Substitutions in a minibinder against the ribonuclease P protein component

The target was the protein component of bacterial ribonuclease P.

Target sequence: MSVSKRIYTSSFLCFASKNKNPVSEYIISISTKVQKSAVKRNRIKRIIREALRQLLPTLPSPVDCRIFVKKDCSGKKTQDVLKELEVLKTV

Starting binder sequence: SEFFFEDEDFDEKGFDPEKIIKRNSYMMYQEVRERVKMGMTKEEIIDSVLDIMREVLDIFLDEENLEEVLKKIKEYLDSLVDKVMSQ

Predicted complex (target, then binder):
């Protein structure tokens, strides 16, 4: 099976591998410890999902990825998050 | 759709150690399997994977809950490493 890759970025800790399923699967996990505001946590999730939507067509194969949000990135733009996650192309 | 997303928000007040272990069990299995292939000892594997799990869970849990969950994860890893090494 595929080898899991552990990825550290400024905002995220990611665990990613090639997926056994024909579609990519992502779990985005965020704690109230990182951001107490539900509105801002929802913004963080939306930014990550939009970045992943743009990234997916560039991946060589479907991935299974756990994304742990380490740091409040609610102030970042989608393109900044996309840059942080570009390493997923190497999975 | 073309892909599957799942979201979770952790509230420190409502943690469940067994659920945390189950959600992370595949990740721990992969980390253990890789380290067995590298030729690490059982003790080295447990310590290394436990350090990873501490880093992950510190994002979500306060210190008291973190230590409780990590104690249970260590027990789980003890059994898991034996299983993987026997394969």
């Amino acid at each position: 099976m595929s080898v899991s890759k552990r990825i550290y970025t400024s905002s995220f800790l990611c665990f990613a591998s090639k997926n056994k399923n024909p579609v990519s699967e992502y779990i985005i996990s965020i704690s109230t410890k990182v951001q107490k505001s539900a509105v801002k946590r929802n913004r963080i999730k939306r930014i990550i999902r939009e970045a992943l939507r743009q990234l997916l067509p560039t991946l060589p194969s479907p991935v299974d990825c756990r994304i742990f949000v380490k740091k409040d990135c609610s102030g970042k733009k989608t393109q900044d998050v996309l840059k942080e996650l570009e390493v997923l192309k190497t999975v | 759709s073309e892909f599957f997303f799942e979201d979770e928000d952790f509230d420190e007040k409502g943690f469940d150690p067994e659920k945390i272990i189950k959600r992370n069990s595949y990740m721990m299995y992969q980390e253990v399997r890789e380290r067995v292939k590298m030729g690490m000892t059982k003790e080295e594997i447990i310590d290394s994977v436990l350090d990873i799990m501490r880093e992950v869970l510190d994002i979500f849990l306060d210190e008291e809950n973190l230590e409780e969950v990590l104690k249970k994860i260590k027990e789980y890893l003890d059994s898991l490493v034996d299983k993987v090494m026997s394969q």

All structures and binding effects described here were predicted by computation, and none was measured in a laboratory.

The first mutant, F4V, was predicted to be neutral for binding. Phe4, in the binder's strand, formed backbone hydrogen bonds with target Ser24 and Tyr26. Valine kept these bonds, which do not involve the side chain, and added contact with target Glu25. The starting design remained the reference, the best design so far and the basis for the next mutant.

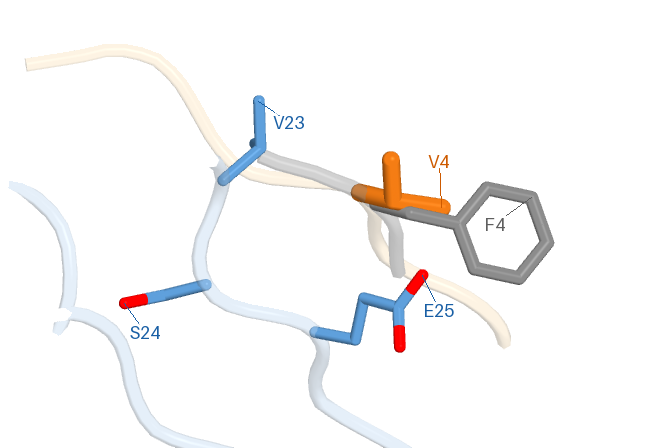
F4V, with the old side chain in gray, the new one in orange, and target Val23, Ser24 and Glu25 in blue. The close-ups each come from a single predicted structure, whose polar contacts are dashed; the text goes by what most predictions agree on, which may be fewer bonds.

After E12K, modelled binding moved neither up nor down. Binder Glu12, in a loop, had only grazed target Lys33, and lysine found no steady partner. The pose shifted, with binder Asp51 gaining a salt bridge to target Arg6 and binder Met27 losing contact with target Phe15. The substitution was not kept.

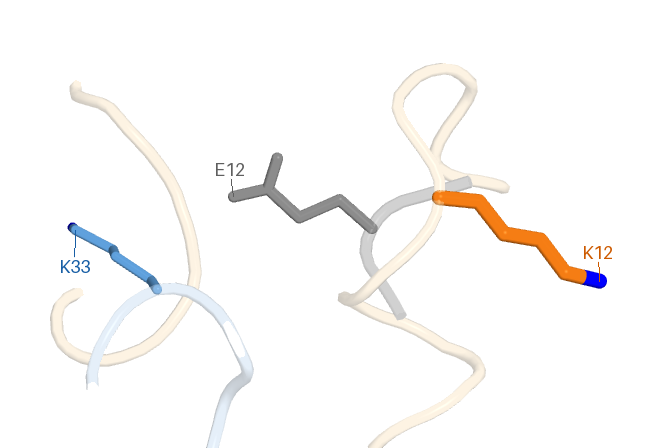
E12K, shown with target Lys33.

The E31N mutant matched the reference in predicted affinity and was set aside. Glu31, in the binder's first helix, had brushed target Ser4 and Phe15, and asparagine made similarly faint contact with target Val3. Exchanging one marginal contact for another apparently mattered little.

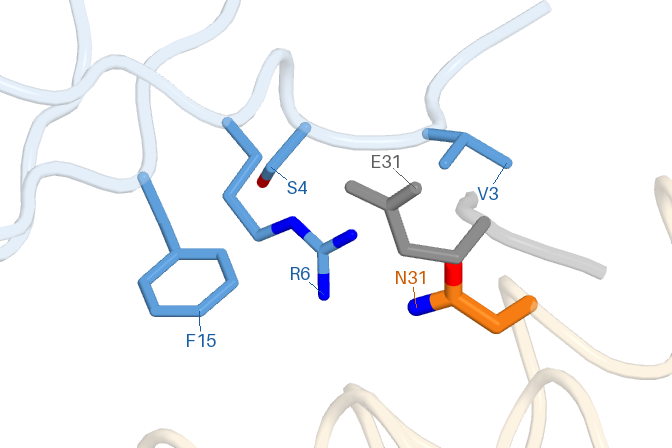
E31N, shown with target Val3, Ser4, Arg6 and Phe15.

With E8D and E55N together, predicted binding came out weaker than for the reference, and both were dropped. Binder Glu8 had paired through its backbone with target Ile28 and Ile30, while Glu55, in the binder's second helix, lay against target Tyr8 and hydrogen-bonded to it. The mutant could not be placed reliably on the target. Shorter side chains or the lost charge may have been responsible, but the two substitutions could not be separated.

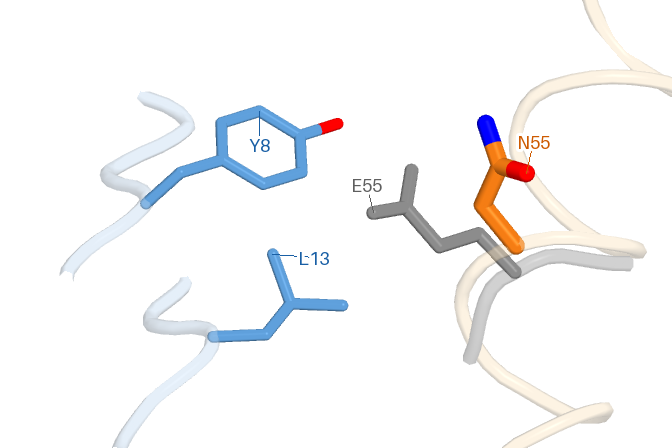
E55N, shown with target Tyr8 and Leu13.

The E12S mutant looked like neither a better nor a worse binder in the model and was not retained. Binder Ser12 replaced the faint contact with target Lys33 by backbone and side-chain hydrogen bonds to target Thr32. These brought no evident advantage, perhaps because water competes well for polar groups in a loop.

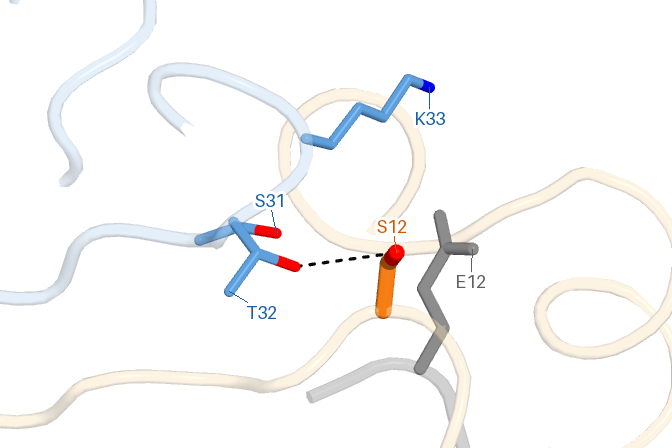
E12S, shown with target Ser31, Thr32 and Lys33.

For predicted binding, the pair E2D and F3L was neutral. Where binder Glu2 had skimmed the surface, Asp2 rested against target Val23 and paired with the backbone of target Ser24. Binder Leu3 kept the phenylalanine's contact with target Leu56 and exchanged target Ser24 for Tyr26 and Arg53. The binder's N-terminal loop seemed to tolerate either arrangement, and the reference stood.

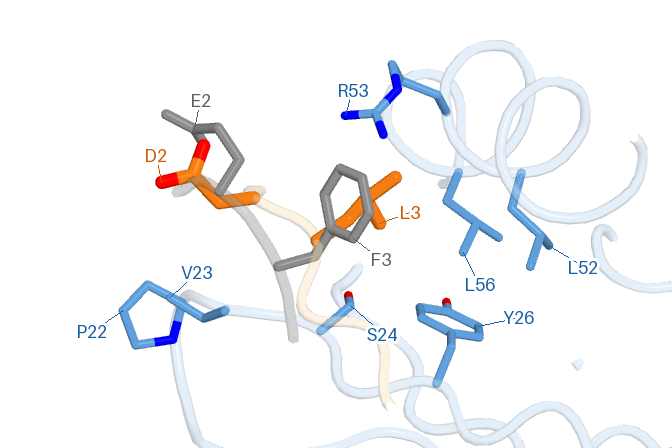
E2D and F3L, shown with target residues including Val23, Ser24, Tyr26, Arg53 and Leu56.

Per the model, binding after Q30S stayed level with the reference, which was retained. Gln30, in the binder's first helix, had only fleeting contact with target Ser2 and Ser4. The shorter serine made no lasting contact, but there had probably been little to lose.

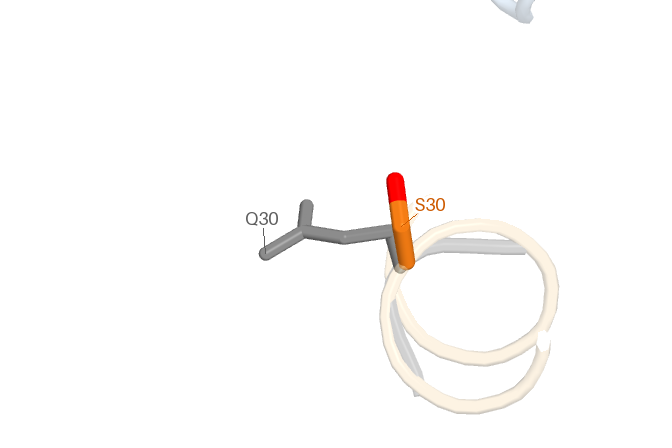
Q30S, with the old binder laid onto the new pose and no target residue near enough to draw.

The F4N mutant gave a gain in predicted affinity and became the reference. Binder Asn4 made the same backbone hydrogen bonds to target Ser24 and Tyr26 as phenylalanine, so the contacts did not explain the gain. Since hydrophobic valine had been neutral, one possibility is that a polar side chain better suited this position.

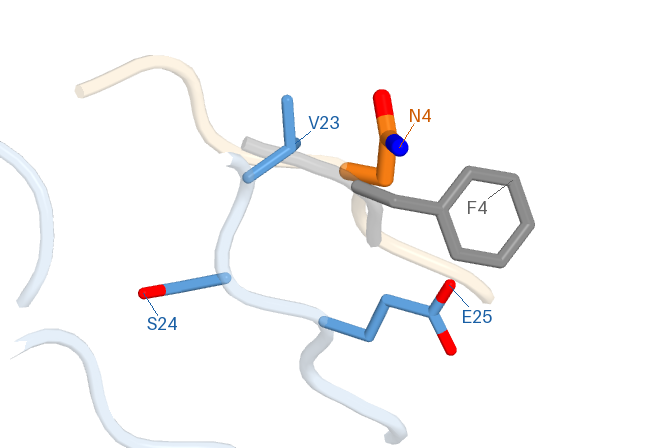
F4N, shown with target Val23, Ser24 and Glu25.

With R35Q and E55D, computed binding came out weaker, and neither was kept. Binder Arg35 had lightly touched target Val3, whereas glutamine had no steady contact. Binder Asp55 preserved the salt bridge to target Arg6 and the contacts with target Tyr8, but no longer lay closely against the arginine. Binder Phe5 also lost target Leu52. The shorter acid may have fitted less well, although its effect was not isolated.

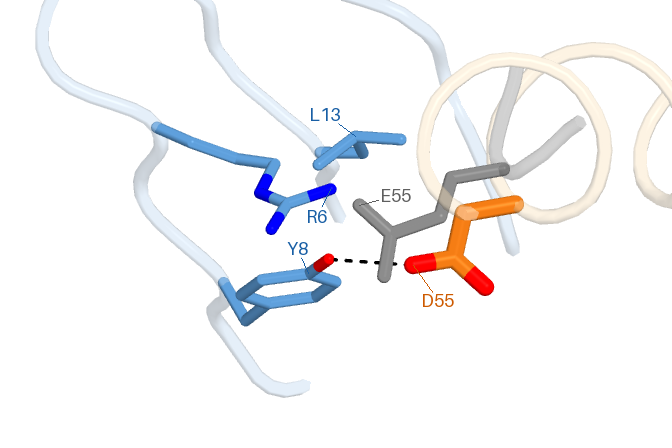
E55D, shown with target Arg6, Tyr8 and Leu13.

The F60L mutant looked like a better binder in the model and was carried forward. Phe60, in the binder's second helix, had rested against target Ser31 and Phe68. Leucine kept the hydrophobic contact with Phe68 and made a backbone hydrogen bond to Ser31. Binder Glu12 also gained a hydrogen bond to target Thr32 and a salt bridge to target Lys36. The smaller side chain may have let this target loop settle closer.

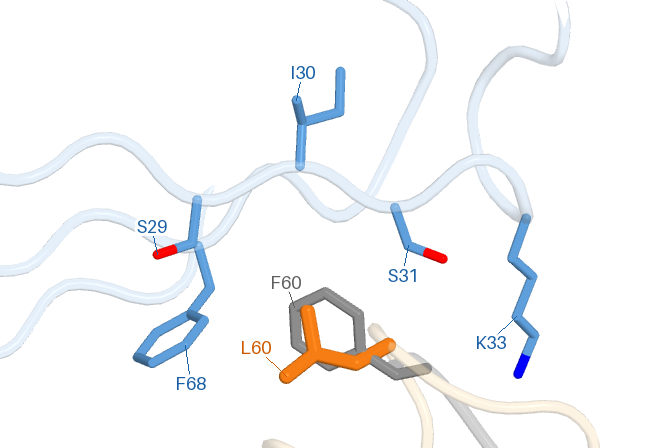
F60L, shown with target Ser29, Ile30, Ser31, Lys33 and Phe68.

I52Q was predicted to be strongly detrimental and was discarded. Ile52, in the binder's second helix, had lain against target Arg6 and Phe15, and glutamine retained only Phe15. Farther away, binder Glu2 lost target Val23 and Ser24, and binder Phe5 lost target Leu52. A polar amide was probably a poor replacement for a branched hydrocarbon beside an aromatic ring, and it may have disturbed the seating of the whole binder.

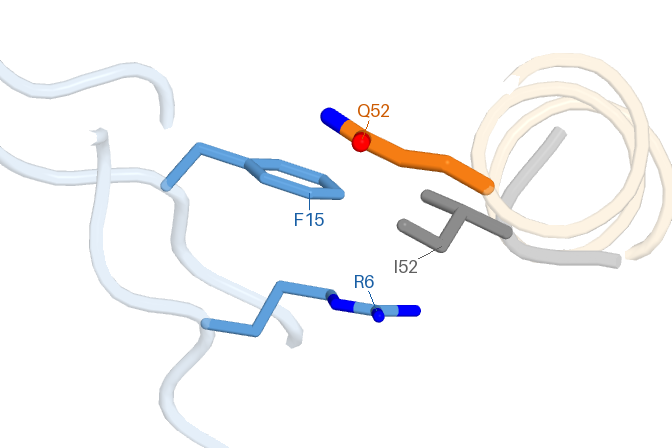
I52Q, shown with target Arg6 and Phe15.

After D7E, modelled binding moved upward, and this mutant became the reference. Asp7, in the binder's strand, had contacted target Lys45 and formed a salt bridge with target Arg49. Glutamate formed salt bridges with both. Its extra methylene group plausibly gave the same negative charge better reach along this basic target helix.

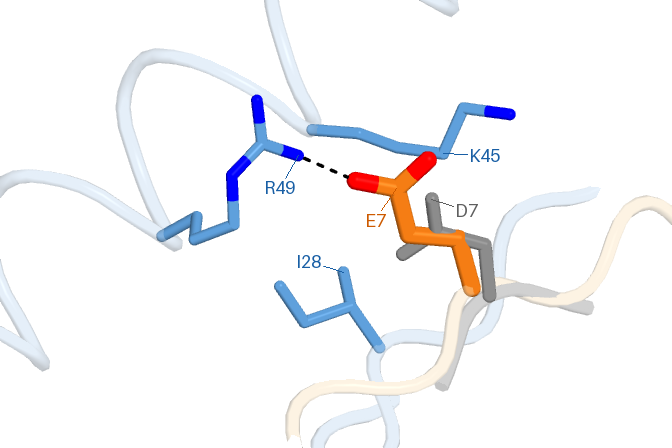
D7E, shown with target Ile28, Lys45 and Arg49.

The E31R mutant showed a large loss of predicted affinity and was rejected. In the reference, binder Glu31 hydrogen-bonded to target Ser4, whereas the mutant yielded no dependable bound structure. Because uncharged asparagine had been tolerated in an earlier background, arginine's bulk or its positive charge near target Lys5 seemed a likelier cause than removal of the acid alone.

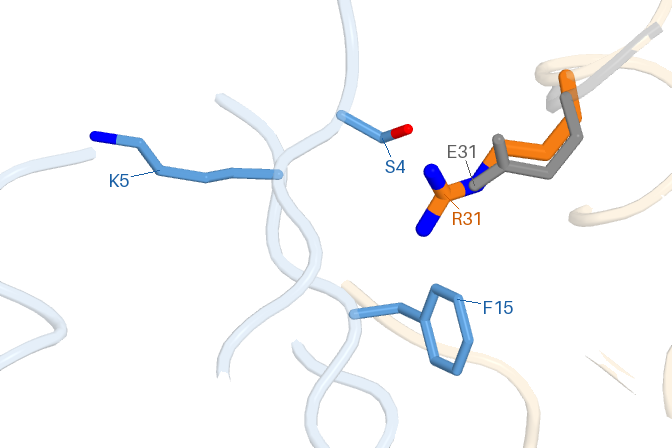
E31R laid onto the earlier design's pose, with target Ser4, Lys5 and Phe15.

With E6R and N24D, predicted binding came out about equal to the reference, and the pair was not adopted. Binder Arg6 kept the strand pairing and turned a like-charge approach to target Glu25 into a salt bridge. Binder Asp24 formed a salt bridge with target Arg66, where asparagine had made a hydrogen bond. The added charge pairs gave no net benefit, possibly because the cost of stripping water from them offset their attraction.

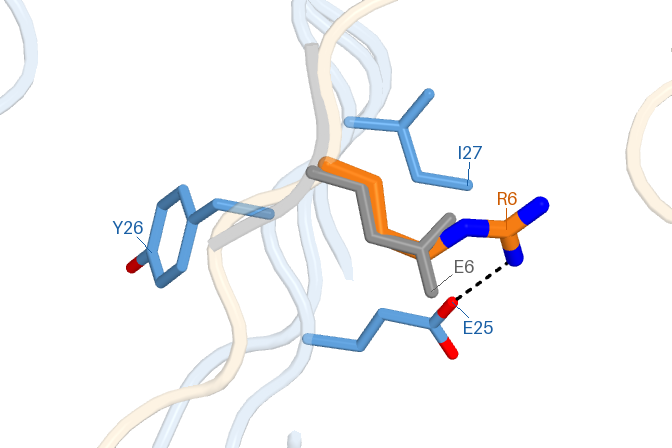
E6R, shown with target Glu25, Tyr26 and Ile27.

The D11N mutant looked like a far worse binder in the model and was dropped. Binder Asp11, in the loop after the strand, had made only glancing contact with target Ser31 and Thr32, yet the mutant's placement on the target was uncertain. Those contacts did not explain so large an effect. The charge may have supported the loop's shape or a general attraction to the basic target.

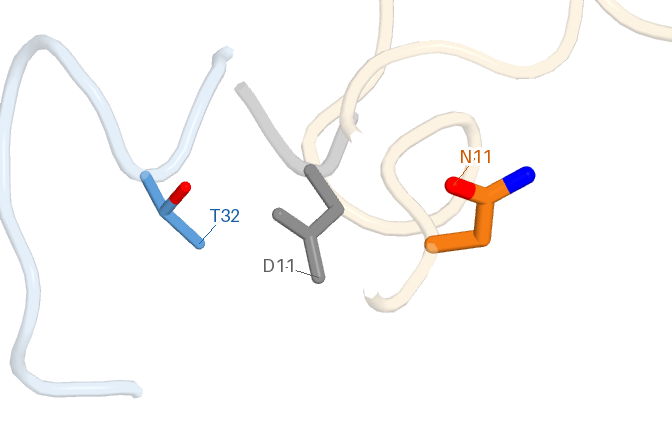
D11N laid onto the earlier design's pose, with target Thr32.

Together, D9E and Q30K were predicted to be strongly beneficial, and both entered the reference. Binder Glu9 kept the aspartate's salt bridges to target Arg41 and Lys45 and added close contact with target Ile30 and Arg41. Binder Lys30, replacing a glutamine with no steady partner, hydrogen-bonded to target Ser17 and formed a salt bridge with target Asp64. These additions apparently outweighed losses elsewhere, including the bridge from binder Glu7 to target Arg49, but neither substitution could be credited alone.

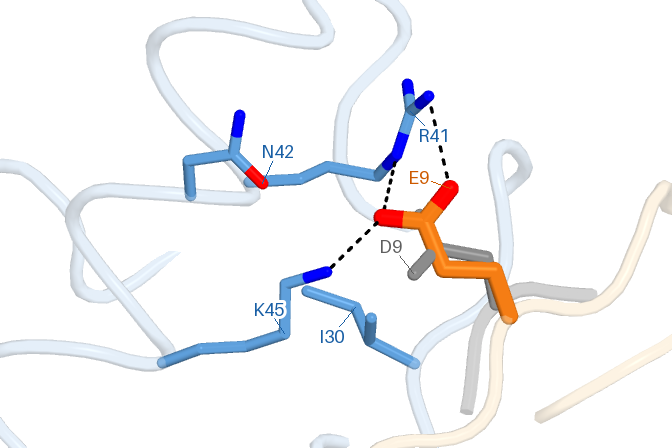
D9E, shown with target Ile30, Arg41, Asn42 and Lys45.

Per the model, binding after K30M moved downward, so the lysine stayed. Methionine, similar in length but uncharged, lost the salt bridge to target Asp64 and the hydrogen bond to target Ser17, which it merely grazed. Since binder Glu9 was unchanged, this suggested that the lysine's amino group contributed in its own right, making bonds that glutamine and serine had also failed to make.

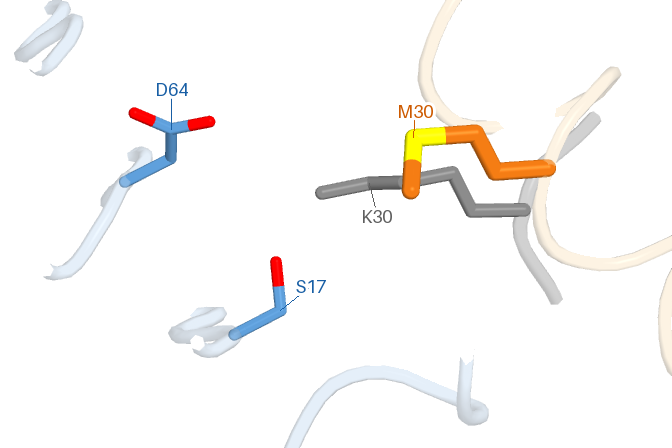
K30M, shown with target Ser17 and Asp64.

The F5Y mutant lost predicted affinity and was not kept. Phe5, in the binder's strand, had nestled among target Ile28, Ile48, Arg49 and Leu52. Tyrosine contacted target Tyr26 and Arg49 but gave up the aliphatic partners. Its hydroxyl group was probably unwelcome in this largely hydrophobic pocket and displaced the ring.

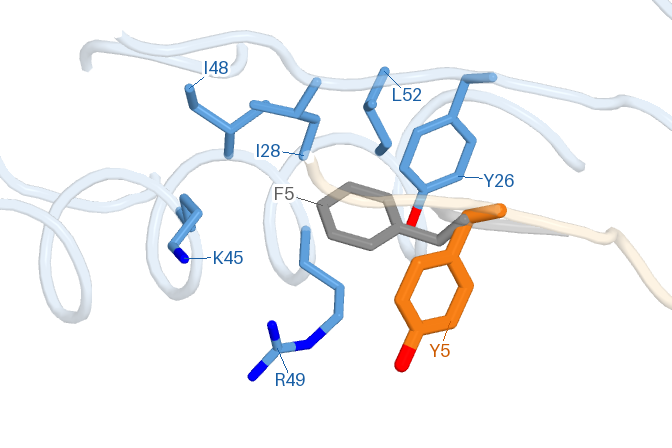
F5Y, shown with target Tyr26, Ile28, Lys45, Ile48, Arg49 and Leu52.

With M27F, computed binding came out about equal to the reference, which was left unchanged. Met27, in the binder's first helix, had contacted target Phe15, Arg66 and Phe68, and phenylalanine kept the first two. The helix gained contacts with target Ser2 and Val3 but lost hydrogen bonds to target Ser4, Ser17 and Arg66, changes that may have cancelled.

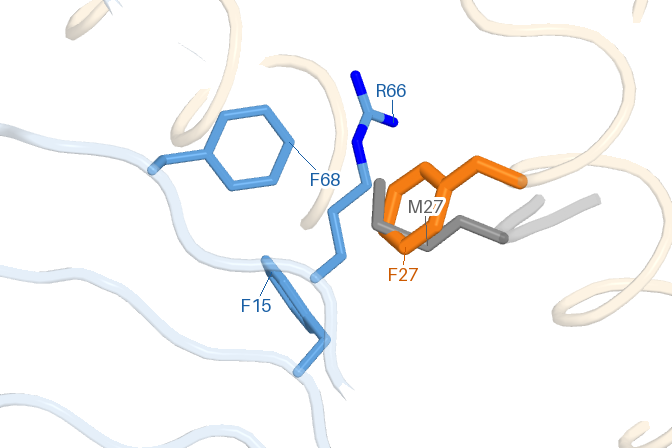
M27F, shown with target Phe15, Arg66 and Phe68.

The best design overall carried F4N, D7E, D9E, Q30K and F60L. It was predicted to bind far better than the starting design, and its interface was modelled with confidence.

Final binder sequence: SEFNFEEEEFDEKGFDPEKIIKRNSYMMYKEVRERVKMGMTKEEIIDSVLDIMREVLDILLDEENLEEVLKKIKEYLDSLVDKVMSQ

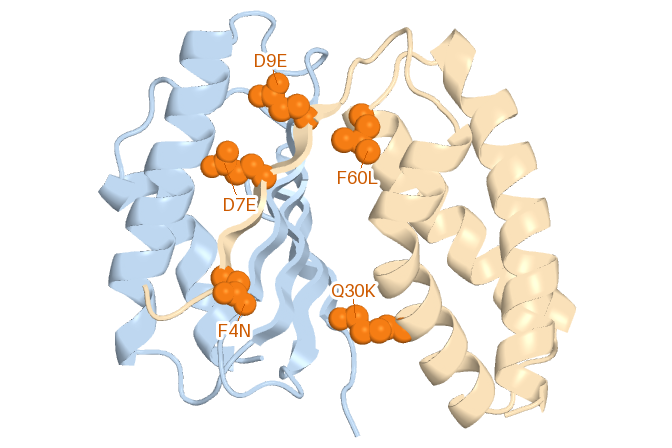
The final complex, with the target in pale blue, the binder in pale orange and the side chains that differ from the start as orange spheres.

Overall, the predictions favored a binder whose strand paired with the target backbone from Ser24 to Thr32 through binder positions 4, 6, 8 and 10, with asparagine preferred over phenylalanine at position 4. The intervening side chains faced a target helix. Binder Phe5 suited the hydrophobic pocket formed by target Ile28, Ile48 and Leu52, and glutamates at binder positions 7 and 9 suited the basic patch around target Arg41 and Lys45, although Glu9 was never tested alone.

On the binder's helices, the predictions favored nonpolar side chains over target Phe15 and Phe68, supplied by binder Met27, Ile52, Val56, Ile59 and Leu60, with leucine preferred to phenylalanine at position 60. Around this patch, they favored binder Lys30 opposite target Asp64 and Ser17, and retention of binder Glu55 beside target Arg6 and Tyr8, though Glu55 was altered only in double mutants. They disfavored added polarity at binder positions 5 and 52, arginine at position 31, and removal of the charge from binder Asp11 or Lys30. Extra hydrogen bonds or salt bridges did not by themselves ensure stronger predicted binding.